The starting design was a helical minibinder of 63 residues, set against a DUF302 domain-containing protein from Halanaerobium. All structures and outcomes described here are predictions from a structural model and have not been verified by experiment.

Target sequence: MSKYGIQKSVELSYQDAVSKVKSELKEEGFGVLAEIDMKKTFKEKLDKDMNNYLILEACNPAFAFEGIGEESELGLLLPCNVIIFENDKQEIKVAAIDPEKALGMSENKKVNEIAQEIKSRLERVIESI

Starting binder sequence: DPESVLAYLFDDNDKAIRLLKEEVGEDDEELERIAAIEDPKEKREAAIDFYNDYYYDYFFPNQ

Predicted starting complex, target first:
Amino acid sequence: MSKYGIQKSVELSYQDAVSKVKSELKEEGFGVLAEIDMKKTFKEKLDKDMNNYLILEACNPAFAFEGIGEESELGLLLPCNVIIFENDKQEIKVAAIDPEKALGMSENKKVNEIAQEIKSRLERVIESI
Amino acid sequence: DPESVLAYLFDDNDKAIRLLKEEVGEDDEELERIAAIEDPKEKREAAIDFYNDYYYDYFFPNQ
């Protein structure tokens, strides 16, 4: 169990894991608003090498719009980060933010329900890879 | 339109489903199935899933 989220080691190549994560996100209604290739970025900007590391900014518009409408500051937690990376043992890992851990307990019951729904969908994404 | 349906999607699933039927077709078999779901949590999730599917290309063109 991750401190920040839901994670899993996968038996896929890095490239296959990226493709599978994107397809499973789509099945749960998430589109990818941005991709951040950290390995490429650090090589280009700092001339530093690192293992594969991709950040996907995943958005489910119904939940995002409803959540931000309930609490404007939820934009600090949305869109949801989903990452694919290679650790120092060259294992491929996939992880998604746990919006309940990131939010904590809100006084707004609807926000807590939205966080639980997003978490459930992201759990299904991770489980399906 | 997606904005009109979204206004009810979390608060009034029956209204959201009626609005979806007006846009998709009153005899759509999947919307009929969703409307018949007894458990409110399951009905909401199914309606949201239908909404996501139907409007996916609207929200994420070229994906």

The binder sat on the target mainly through its fourth helix and the tail after it. Binder N52, Y56 and F60 covered the target's loop and strand around G29 to L33, while L6, F10, I48, Y51 and F59 lay along the target helix running from P61 to E66. Binder D11, E45 and D49 formed salt bridges with target K110, R124 and R121, respectively.

The first variant changed Y to F at position 56, where the binder's tyrosine touched target K26, F30 and G31 and hydrogen-bonded to the F30 backbone. The mutation was predicted to be harmless, with no clear gain, and was not kept. Phenylalanine lost the hydrogen bond but retained those neighbors and added G29, while binder F60 lost touch with F30. The hydroxyl therefore seemed dispensable.

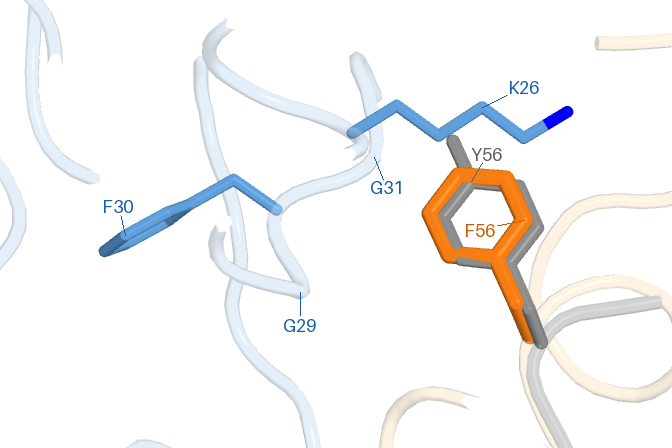
Y to F at position 56 beside target K26, G29, F30 and G31, with the old side chain in gray, the new one in orange and target residues in blue. Only one of the repeated predictions is pictured each time, with dashes for its possible hydrogen bonds; the discussion ignores those that don't recur across predictions.

The next mutation was N to Y at position 52, in the fourth helix, where asparagine rested against target G29. This variant scored below the starting design. The model could not place it reliably, so the contacts offered no explanation, though some part of the larger side chain may have fitted poorly.

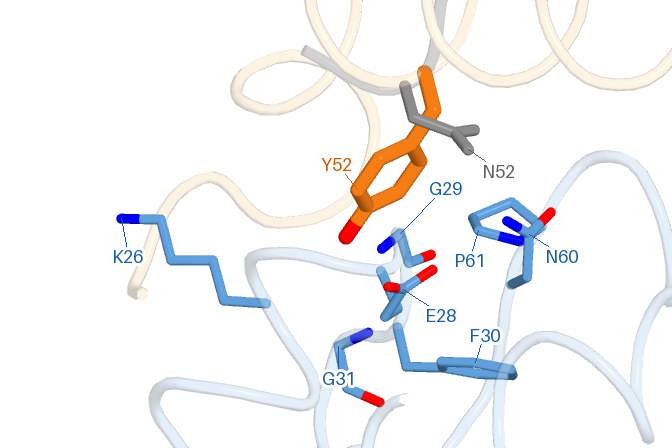
N to Y at position 52, near target K26, G29, F30, G31 and P61.

In the binder's tail, F to S at position 60 replaced a ring that lay across target F30, G31, L33 and P61. The change was computed to be unfavorable, and the binding pose became uncertain. A small, polar serine probably left this hydrophobic patch uncovered.

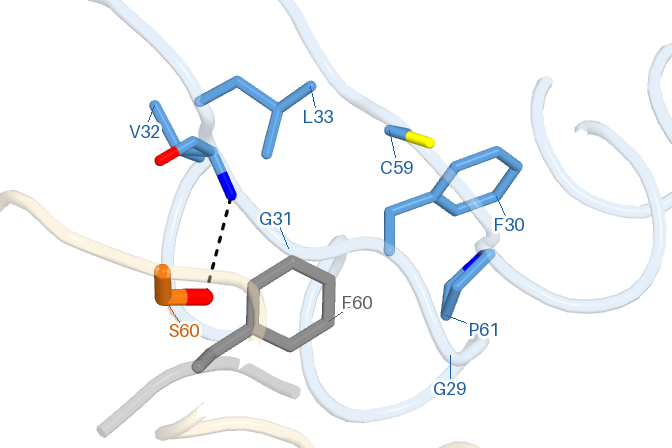
F to S at position 60, with target F30, G31, V32, L33 and P61.

Another variant put P in place of E at position 38, a loop residue with no consistent contact with the target. It ranked level with the starting design and was set aside. Proline also stayed clear of the target, and the loop apparently tolerated its rigidity.

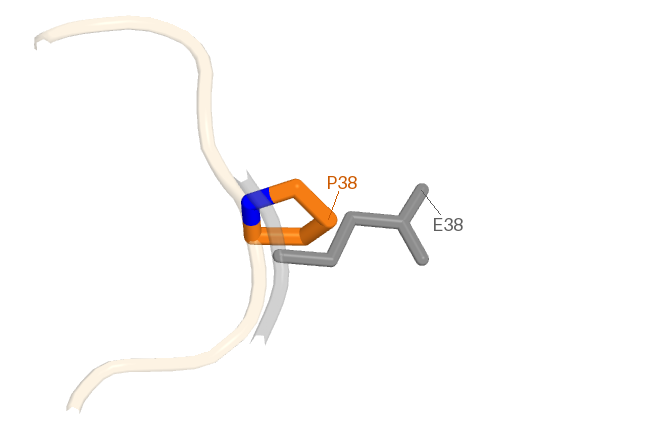
E to P at position 38, with no target residue close enough to be drawn.

The mutation F to Q at position 10 altered the loop after the first helix, where phenylalanine met target A62, F63 and E66. It was predicted to be harmful. No dependable pose emerged, plausibly because a polar amide could not replace a ring against A62 and F63.

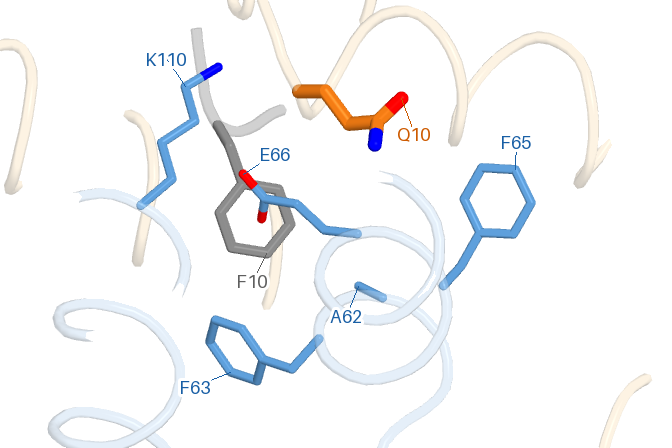
F to Q at position 10, near target A62, F63, F65, E66 and K110.

The asparagine beside target G29 was changed again, with N to F at position 52. This variant scored above the starting design and became the working design. The ring reached target K26, G29, F30, G31 and P61. Elsewhere, binder F10 gained contact with I114, I48 with A62 and F60 with V32, while Y51 left A62 and Y56 lost both G31 and its hydrogen bond. Glycines leave the backbone exposed, which likely gave the flat ring a surface to lie on. Since tyrosine had fared worse, the site seemed to have no suitable place for an added hydroxyl.

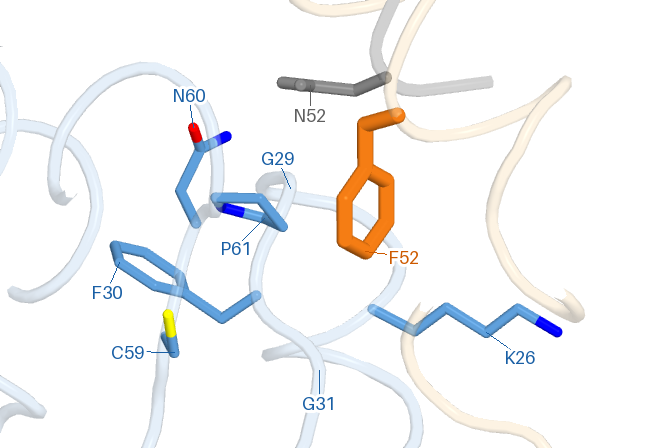
N to F at position 52, among target K26, G29, F30, G31 and P61.

One variant combined F to R at position 10 with D to W at position 49. The phenylalanine had touched target A62, F63, E66 and I114, and the aspartate had paired with R121. Together the mutations ranked worse than the working design. The binder shifted, with R10 touching F65 and hydrogen-bonding to its backbone, and W49 lying against N60, A62, F63 and R121. Binder R44 and E45 found salt bridges to E66 and K110, but D11 lost its own to K110. The new contacts apparently did not make up for the old ones, though neither mutation could be blamed alone.

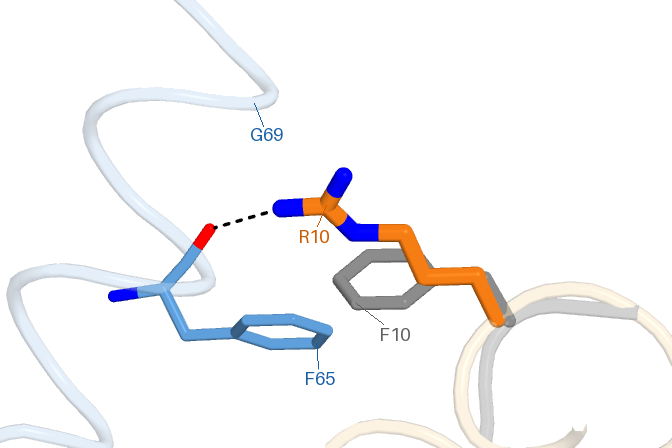
F to R at position 10 near target F65 and G69, with the old binder laid onto the new pose.

Next came F to W at position 52, replacing the ring that spanned target K26, G29 to G31 and P61. The variant scored far below the working design and had no reliable placement. Taken with the tyrosine result, this suggested a site that fitted phenylalanine closely and rejected larger rings carrying polar groups.

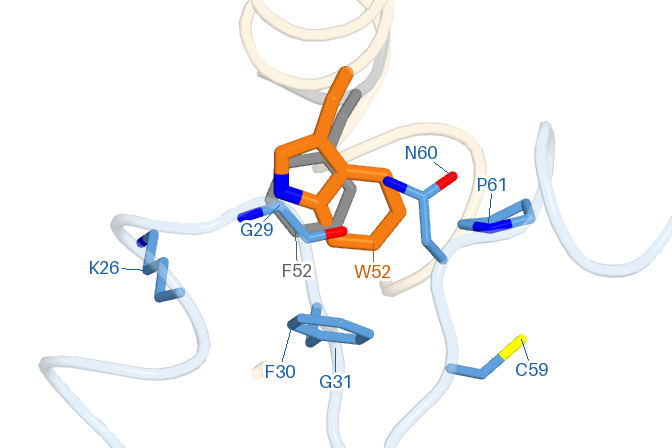
F to W at position 52, with target K26, G29, F30, G31 and P61.

In the fourth helix, I to E at position 48 changed a side chain seated against target A62 and F63. This was computed to be strongly unfavorable, and the model settled on no clear pose. Burying a carboxylate against nonpolar residues would cost it its water, a likely reason for the drop.

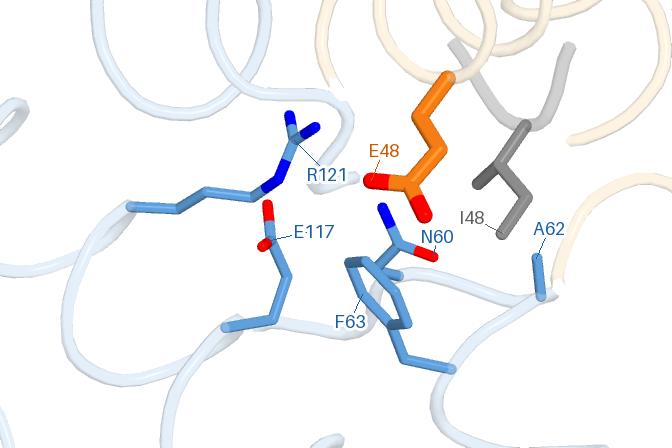
I to E at position 48, near target A62, F63, E117 and R121.

The mutation Y to R at position 56 replaced a tyrosine that by then touched only target K26. It ranked far worse, leaving the binder's position in doubt. Arginine would have set a positive charge beside the lysine and removed the ring that both tyrosine and phenylalanine supplied, and either could have mattered.

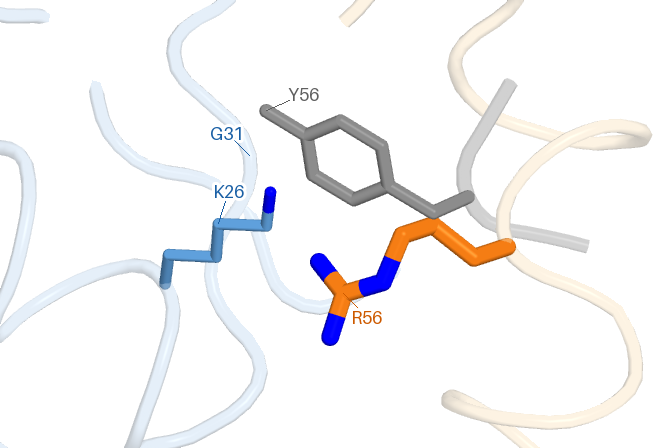
Y to R at position 56, beside target K26 and G31.

At the end of the fourth helix, F to V at position 59 exchanged a ring resting on target P61. The prediction was that this was very harmful, and no trustworthy pose was found. Aromatic rings stack well on proline, whereas valine was probably too short to reach it and is also less suited to a helix.

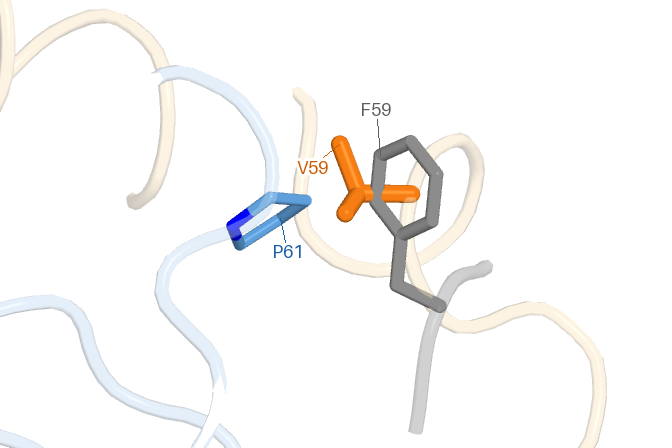
F to V at position 59, next to target P61.

A further variant paired R to Y at position 44 with F to H at position 59. In the working design, the arginine formed a salt bridge with target E113 and the phenylalanine covered P61. The pair scored far below that design and could not be placed with confidence. A more polar ring on P61 may have hurt, consistent with a need for a large nonpolar side chain there, but the loss of the salt bridge could not be ruled out.

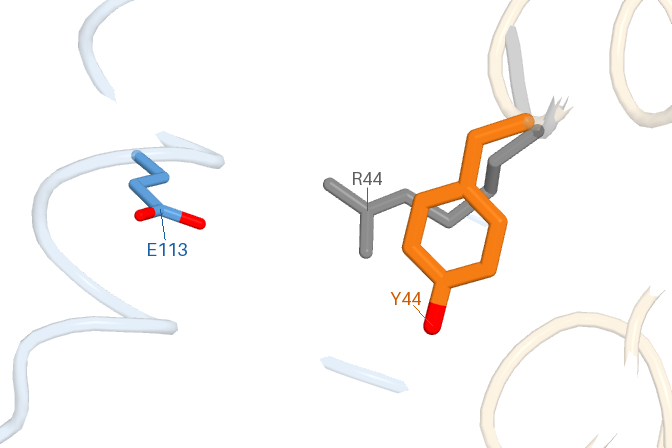
R to Y at position 44 near target E113, with the variant laid onto the earlier design's pose.

Then L to I at position 6 was combined with I to F at position 48. The leucine, in the first helix, touched target A62 and F65, and the isoleucine touched A62 and F63. The combination was computed to be strongly unfavorable, with no well-defined pose. The bulkier ring may have crowded the target helix, although this variant alone could not separate the two mutations.

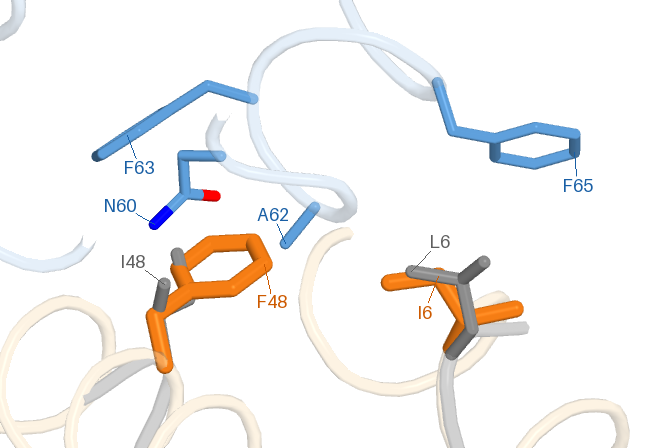
L to I at position 6 and I to F at position 48 near target A62, F63 and F65, with the variant laid onto the earlier design's pose.

The change of L to I at position 6, against target A62 and F65, was also made by itself. It was predicted to be helpful and was carried into the working design. Isoleucine touched the same residues, so the contacts did not explain the gain. The result did point to phenylalanine at position 48 as the likely problem in the preceding pair.

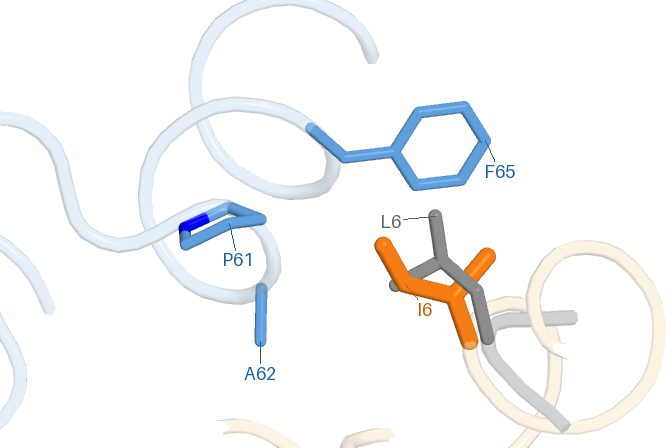
L to I at position 6, beside target P61, A62 and F65.

Another combination was F to Q at position 10 with Y to L at position 56. The old residues met target A62, F63, E66 and I114 on one side of the interface and K26 on the other. This variant ranked far worse than the working design, and its pose was unresolved. Glutamine at position 10 had already been unfavorable alone, so leucine's share of the loss remained unknown.

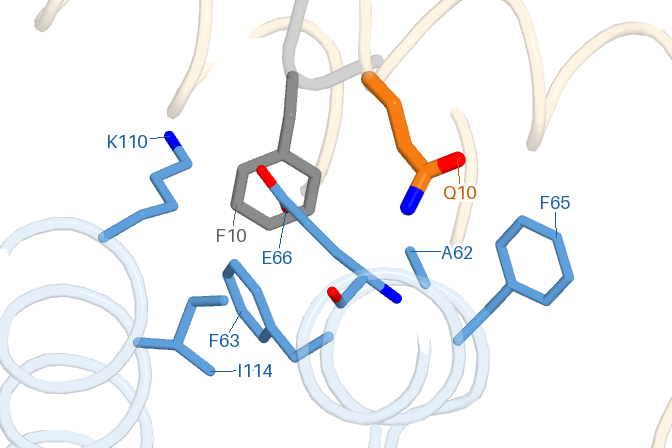
F to Q at position 10, with target A62, F63, E66, K110 and I114.

Two glutamates were replaced together, with E to Q at position 32 and E to L at position 45. Binder E32, in the third helix, had no lasting target contact, while E45 now lay against the like-charged target E117. The pair was computed to be favorable and both joined the working design. Q32 remained away from the target, and L45 touched F63 and E117. Trading charge repulsion for a hydrophobic contact was a plausible explanation, but neither mutation was tested alone.

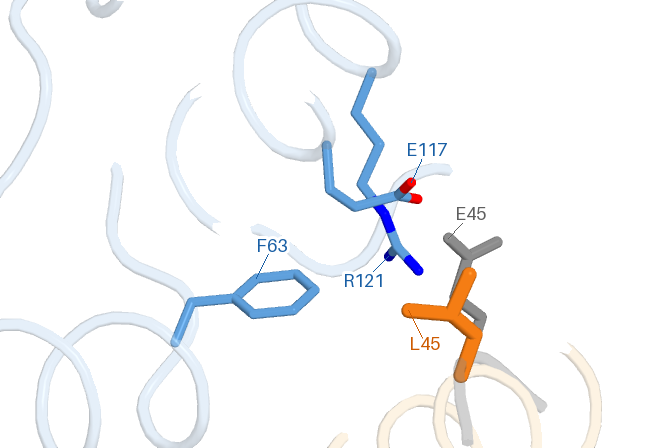
E to L at position 45, near target F63, E117 and R121.

A double reversion made I to L at position 6 and F to N at position 52, where the binder touched target A62 and F65 and the patch around G29, respectively. It scored far below the working design. Leucine kept the same neighbors, while asparagine touched only G29 and hydrogen-bonded to N60. Binder Y56 and F60 picked up nearby contacts, but F10 lost I114, L45 lost F63 and I48 lost A62. This agreed with the earlier gains from each mutation and suggested that F52 helped seat the wider interface.

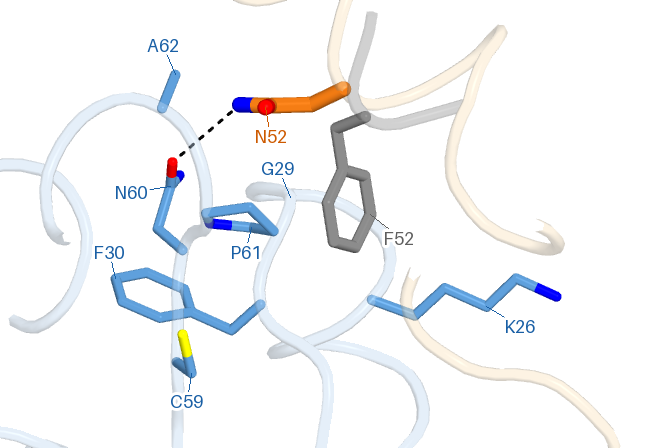
F to N at position 52, with target K26, G29, F30, N60 and P61.

The best design thus carried L to I at position 6, E to Q at position 32, E to L at position 45 and N to F at position 52. It ranked far better than the start, and its interface was predicted with confidence.

Final binder sequence: DPESVIAYLFDDNDKAIRLLKEEVGEDDEELQRIAAIEDPKEKRLAAIDFYFDYYYDYFFPNQ

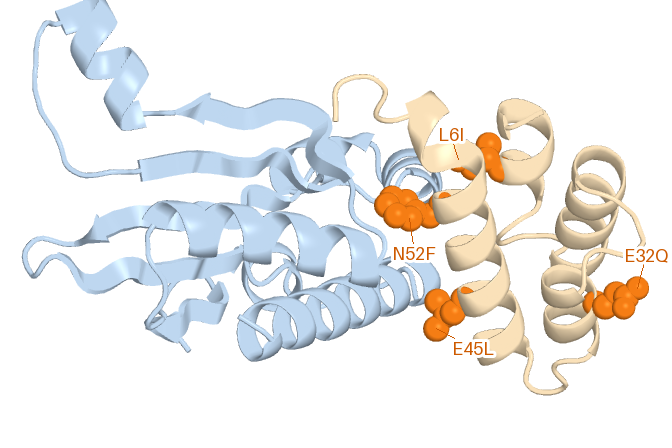
The final complex, with the target in pale blue, the binder in pale orange and the side chains that differ from the start as orange spheres.

For this target, the predictions favored closely fitted hydrophobic side chains over two adjoining surfaces. Around target G29 to L33 and P61, they favored phenylalanine at binder positions 52, 59 and 60, with tyrosine or phenylalanine at 56. Along target A62, F63 and F65, they favored isoleucine at 6 and 48, phenylalanine at 10 and probably leucine instead of glutamate at 45, next to target E117. The salt bridges from binder D11 to K110 and D49 to R121, and the hydrogen bond from Q63 to the V32 backbone, were present in the final design but never tested in isolation. The changes to avoid were polar or charged residues at 10, 48, 56 and 60, smaller side chains at 59, and extra bulk where the fit appeared tight, namely tyrosine or tryptophan at 52 and probably phenylalanine at 48.